# Nanobody variants against a ketosteroid isomerase-related protein

Target, a ketosteroid isomerase-related protein from the Terrabacteria group: MTKNQEFFQKVNEAFASGDVDFLMENLAEDIQWEMVGNQKIQGKESVMEMLEPMRGVTLKDYVTNNIITHGNVAVIEGKMTVPDDGKDKTYAFCDIYKLHKFKNGKIKELTAFLIEVDEA

Starting nanobody binder, numbered sequentially along its chain: QVQLVESGGGLVQAGGSLRLSCAASGLTSGIGADAWFRRAPGKEREFVAAINIALGILYYADSVKGRFTISRDHAKNTVSLQMNSLRPEDTAVYYCAAMRPDDFEKIRGPDGYDYWGQGTRVTVSA

Structure prediction before any mutation:
Amino acid sequence: MTKNQEFFQKVNEAFASGDVDFLMENLAEDIQWEMVGNQKIQGKESVMEMLEPMRGVTLKDYVTNNIITHGNVAVIEGKMTVPDDGKDKTYAFCDIYKLHKFKNGKIKELTAFLIEVDEA
Amino acid sequence: QVQLVESGGGLVQAGGSLRLSCAASGLTSGIGADAWFRRAPGKEREFVAAINIALGILYYADSVKGRFTISRDHAKNTVSLQMNSLRPEDTAVYYCAAMRPDDFEKIRGPDGYDYWGQGTRVTVSA
Repeated sequence: MTKNQEFFQKVNEAFASGDVDFLMENLAEDIQWEMVGNQKIQGKESVMEMLEPMRGVTLKDYVTNNIITHGNVAVIEGKMTVPDDGKDKTYAFCDIYKLHKFKNGKIKELTAFLIEVDEA
Repeated sequence: QVQLVESGGGLVQAGGSLRLSCAASGLTSGIGADAWFRRAPGKEREFVAAINIALGILYYADSVKGRFTISRDHAKNTVSLQMNSLRPEDTAVYYCAAMRPDDFEKIRGPDGYDYWGQGTRVTVSA
């Protein structure tokens, strides 16, 4: 496993467990975070504000199918389950990361796709 | 303290569209979800739509799915509701609401929301 694959494994685990401190430590100051079809968030302070409510929130049935790295770019895709009105809903995610540099980089761009897949 | 102010309500013919907007001000850091609720005359407040901010998960009541779209602009601290193909039964006062603790089980219910706007009236004529 490459160093960048190990890093993105840790990013993935941090999302699953609500380890927002790990995520916040690894953001570039000028990060752009796009939730496609939803909103764009610019800057580390704004992203940290967005992440804070997720502190310690553990995502149910969080499954990673692929972590793909090439240079300073990575893709994490998988599925997760979120409770909704007494039911569980499953979402497929595909998140595209760009580091500000190849080695020991910080996350400069995140483009997140989220699609509900098991609603009915 | 967070203050929420709705705008964009009005009178529209059935089949028409309206866009509601909700501006948040004050200590908005740490809001985990935004929502729209509505209250028709003689009825209880009902859920319309919500967004979980960190995950970008969108929630819709079955009665509005495919017709209404919730969106959020973080830089402006605004949440919007695009309402298309409006029906007379959509007539209500529409309220925006904000939740600090991120609690997926409470998204669709009013009890999870800490802050509420005063409402904006939408009237859909036949």

All structures and binding outcomes here are computed predictions, not assay measurements.

## CDR2 and CDR3

In the starting binder, Leu55 (CDR2) rests against target Met80, and Asp102 (CDR3) against target Pro53. Which direction does predicted binding move with L55N/D102G?

Result: Downward, so the starting binder remains the parent sequence. Asn55 only grazes target Met35 and Leu114, Gly102 makes no lasting contact, and binder Ala54 loses target Met54. Reduced hydrophobic packing is a likely cause, though neither substitution can be blamed alone.

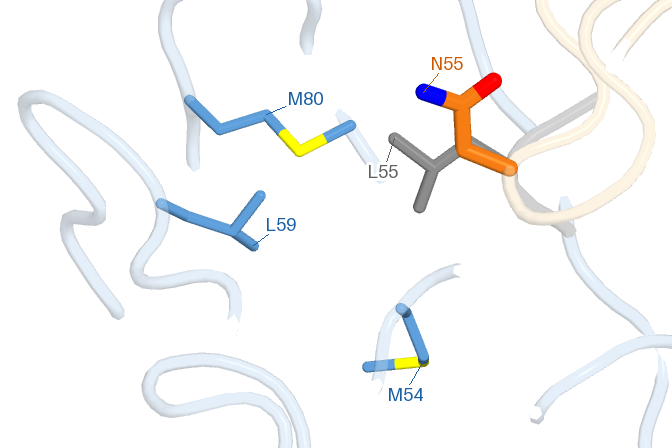
L55N with target Met54, Leu59 and Met80, showing the old side chain in gray, the new one in orange and target residues in blue. The close-ups each come from a single predicted structure, whose polar contacts are dashed; the text follows the consensus of the predictions, so the two can differ.

Binder Arg108 (CDR3) lies along target Asp84 and Asp85, forming a salt bridge with Asp84 near the target's like-charged Lys89. Would ordering R108K give me a better predicted binder?

Result: No, a worse one. Lysine keeps the salt bridge but loses the packing, suggesting that arginine's broad, flat tip supplies more than charge.

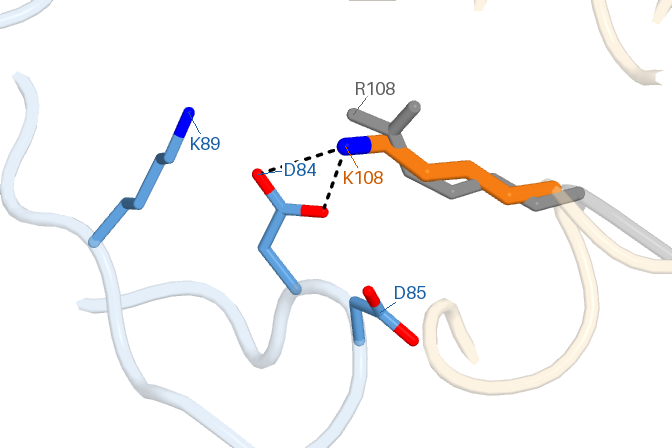
R108K with target Asp84, Asp85 and Lys89.

Binder Ile53 (CDR2) only brushes target Met35, Gln39 and Met50. Rate I53S for predicted binding: helps, hurts, or neutral?

Result: Neutral. Serine still skims both methionines, so isoleucine's bulk probably contributes little.

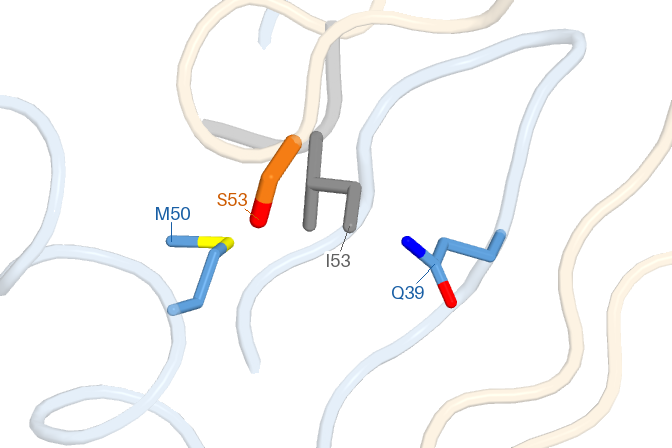
I53S with target Gln39 and Met50.

Binder Phe104 (CDR3) sits on a hydrophobic patch formed by target Leu59, Val82 and Pro83. Should I expect F104M to leave binding intact, or change it?

Result: Leave it intact, by prediction. Methionine holds no stable contact, but binder His74 gains packing with target Glu49, and binder Glu105 forms a backbone-to-backbone hydrogen bond with target Asp85. These gains may offset the missing ring.

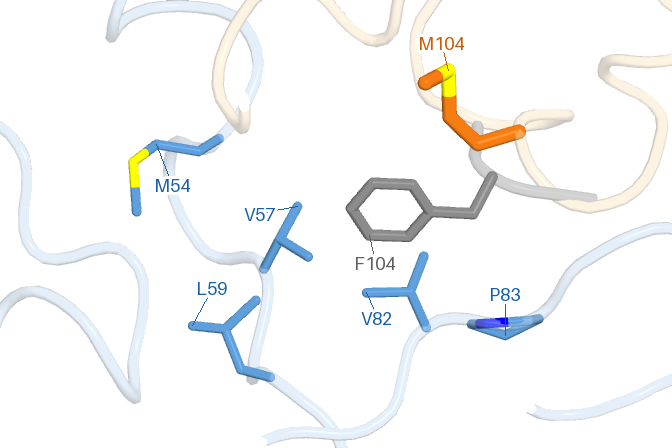
F104M with target Leu59, Val82 and Pro83.

Binder Ala54 (CDR2) touches target Met54. What is the verdict on A54V: tighter, looser, or the same predicted binding?

Result: The same. Valine reaches target Pro53 as well as Met54, while binder Arg108 loses its packing against target Asp84, possibly an even trade.

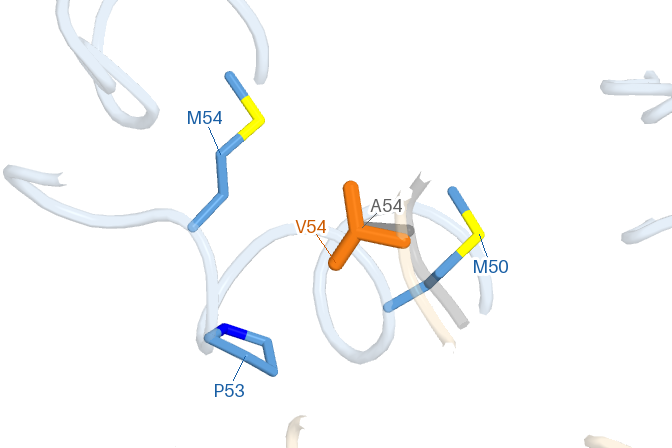
A54V with target Met50, Pro53 and Met54.

Binder Asn52 (CDR2) has no persistent partner on the target. Which direction does predicted binding move with N52Q?

Result: Upward, and N52Q joins the parent sequence. Glutamine, one methylene longer, just reaches target Met54, while binder Ile57 loses target Leu114. These contacts do not readily explain the gain.

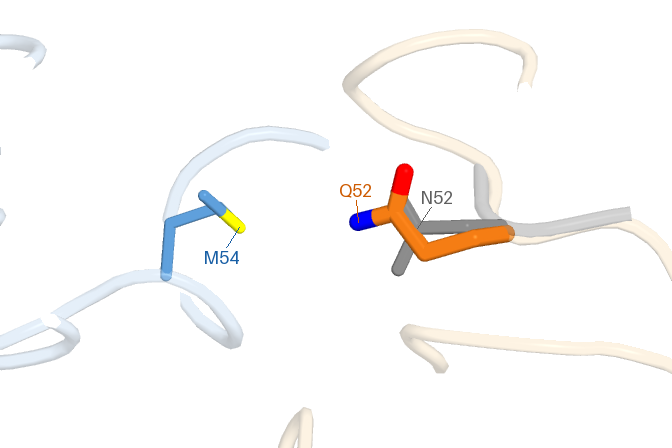
N52Q with target Met54.

## The patch around target Val82

In this parent sequence, binder Phe104 covers target Val57, Leu59, Val82 and Pro83. Would ordering F104N give me a better predicted binder than I have now?

Result: No, a worse one. Asparagine retains only target Val82. Gains elsewhere, by binder Ile57 with target Leu114 and binder His74 with target Ser46 and Glu49, do not compensate. A small polar amide probably suits this greasy patch poorly.

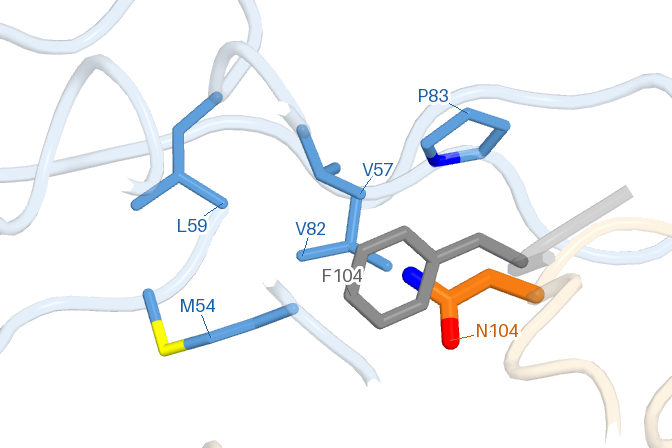
F104N with target Val57, Leu59, Val82 and Pro83.

Another variant replaces binder Phe104, on that same patch, with arginine. Rate F104R for predicted binding: helps, hurts, or neutral?

Result: Hurts. Arginine keeps target Val82 and Pro83 but loses Val57 and Leu59. Binder His74 shifts its hydrogen bonding from target Gln39 to Ser46, and binder Ser29 loses target Glu49. Since methionine is tolerated in the earlier parent sequence without stable contacts, polarity here may cost more than lost packing does.

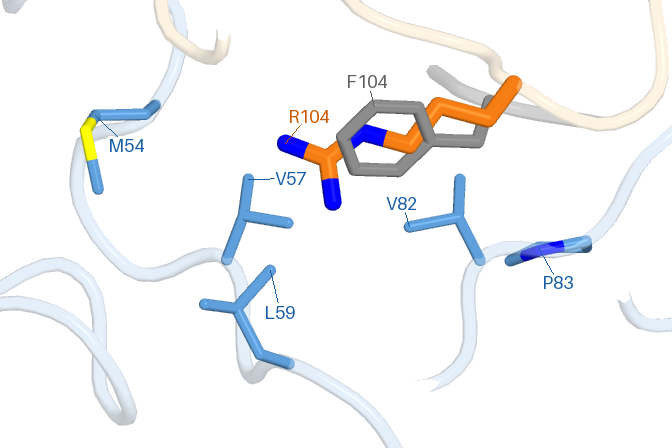
F104R with target Val57, Leu59, Val82 and Pro83.

## Along the target helix bearing Pro53

Binder Gly32 (CDR1) makes glancing contact with target Pro53. Should I expect G32K to leave binding intact, or change it?

Result: Change it, and the prediction is far worse. Lysine presses against target Pro53, while binder Ser29, His74 and Asp102 lose their respective interactions with target Glu49, Gln39 and Pro53. New hydrogen bonds from binder Ile53 and Glu105 do not rescue it. The long, charged side chain may crowd the helix and shift the interface.

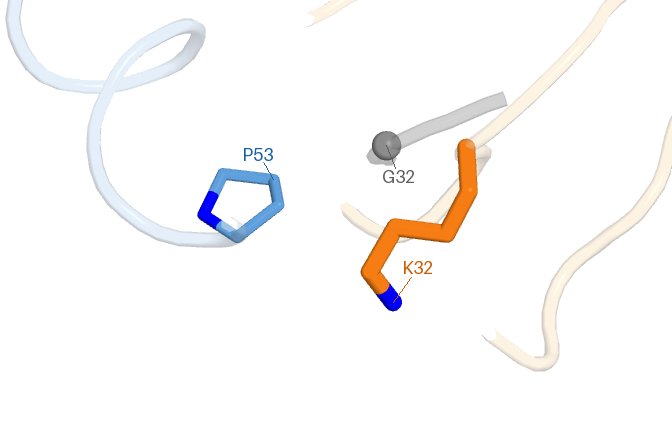
G32K with target Pro53.

Binder Gly30 (CDR1) skims target Glu49 and Pro53. What is the verdict on G30H: tighter, looser, or the same predicted binding?

Result: The same. Histidine settles against target Glu52, a contact that may be too exposed to add much.

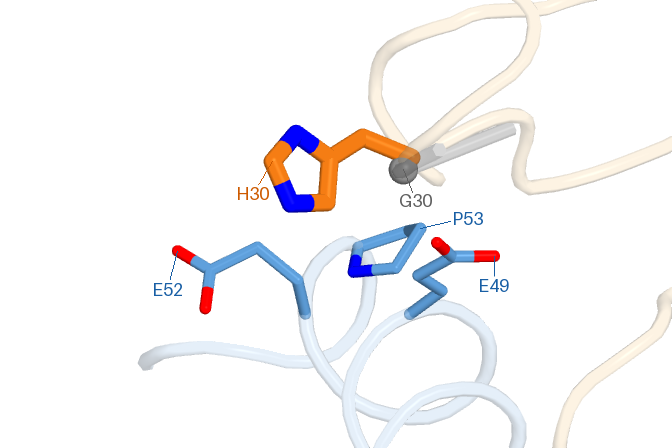
G30H with target Glu49, Glu52 and Pro53.

Binder Ile53 still lightly touches target Met35, Gln39 and Met50. Which direction does predicted binding move with I53N?

Result: Nowhere; it stays flat. Like serine, asparagine grazes both methionines, supporting the inference that this position bears little load.

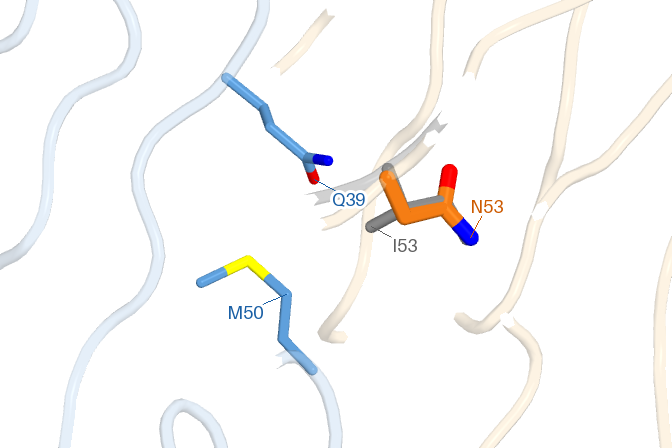
I53N with target Gln39 and Met50.

Binder Gly32 just reaches target Pro53, while binder Pro101 (CDR3) has no regular contact. Would ordering G32A/P101K give me a better predicted binder?

Result: Yes, a better one, and both substitutions enter the parent sequence. Ala32 nestles against target Pro53, which Lys101 brushes. Binder Ile57 regains target Leu114 and binder Glu105 hydrogen-bonds to the backbone of target Gly86, although binder Ser29 and Asp102 lose packing. A methyl group may fit where lysine at position 32 does not, and removing proline may relax CDR3, but this variant cannot separate the effects.

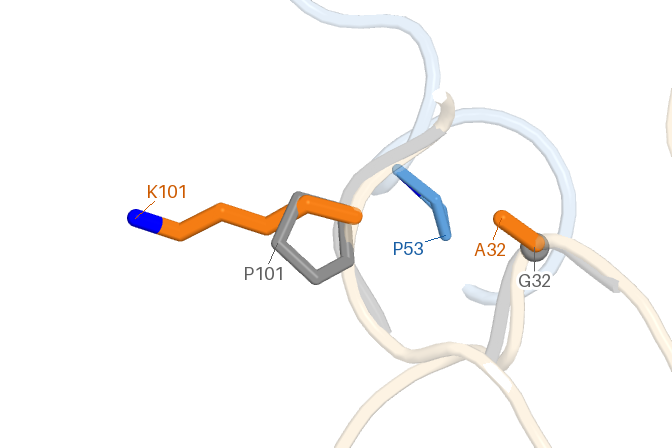
G32A/P101K with target Pro53.

## CDR3 between the target's loop and helix

Binder Glu105 leans on target Pro83 and hydrogen-bonds to the backbone of target Gly86. Rate E105Y for predicted binding: helps, hurts, or neutral?

Result: Neutral. Tyrosine keeps the proline contact but loses the hydrogen bond, which therefore seems dispensable. Binder Lys65 also comes near the target's like-charged Lys89.

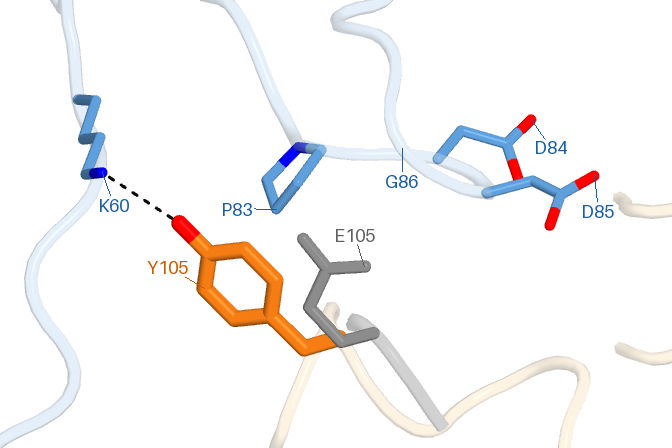
E105Y with target Pro83, Asp84, Asp85 and Gly86.

Binder Arg100 has only marginal contact with target Pro53. Should I expect R100L to leave binding intact, or change it?

Result: Leave it intact, as modelled. Leucine touches that proline just as faintly, so the charge here probably matters little.

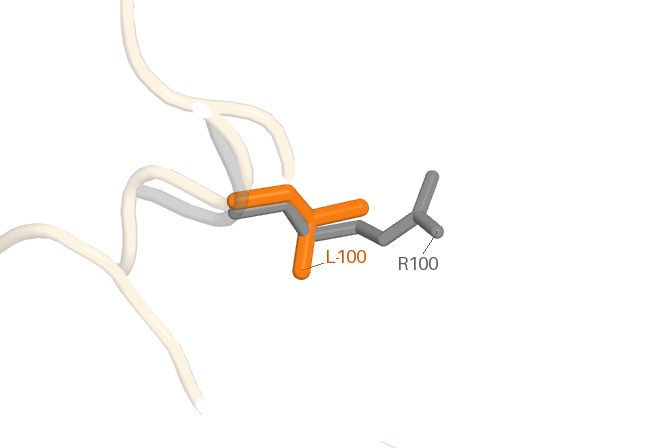
R100L, with no target residue close enough to be drawn.

Binder Asp102 now shares a backbone-to-backbone hydrogen bond with target Pro53. What is the verdict on D102T: tighter, looser, or the same predicted binding?

Result: Tighter, and D102T is carried forward. Threonine hydrogen-bonds to the backbone of target Pro53 and fits against target Met54 and Val57. Binder Leu55 and Phe104 also close in on that methionine. An uncharged side chain with a methyl group likely suits this nonpolar surface better than a carboxylate.

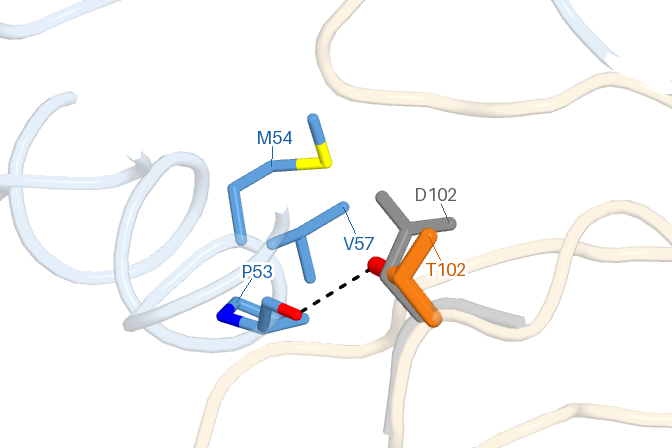
D102T with target Pro53, Met54 and Val57.

## The whole interface

The best variant overall carries G32A/N52Q/P101K/D102T. It is predicted to bind far better than the starting binder, and its interface is modelled with confidence.

Its sequence: QVQLVESGGGLVQAGGSLRLSCAASGLTSGIAADAWFRRAPGKEREFVAAIQIALGILYYADSVKGRFTISRDHAKNTVSLQMNSLRPEDTAVYYCAAMRKTDFEKIRGPDGYDYWGQGTRVTVSA

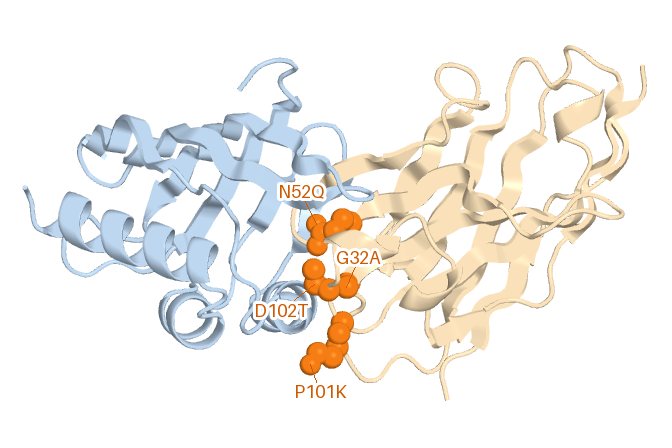
The final complex, with the target in pale blue, the binder in pale orange and side chains that differ from the start as orange spheres.

The predictions favor a binder that covers the target's nonpolar surface with largely hydrophobic side chains. Binder Ala32, Ala54, Leu55 and Thr102 gather around target Pro53 and Met54, while binder Ile57 and Phe104 cover the patch around target Val82. Position 102 does well with small, uncharged threonine, and position 104 accepts phenylalanine or methionine. Gln52 is favored for unclear reasons, and Ala32 in combination with Lys101.

Polar contacts border this core. Binder Arg108 is preferred over lysine beside target Asp84 and Asp85. Binder Gly56 and framework His74 make backbone hydrogen bonds with target Asn38 and Gln39, respectively, though no variant tests them. The substitutions tried at binder positions 30, 53, 54, 100 and 105 make little difference.

The predictions disfavor polar or charged replacements for binder Phe104, the L55N/D102G pair and, most strongly, a long, charged lysine at binder position 32.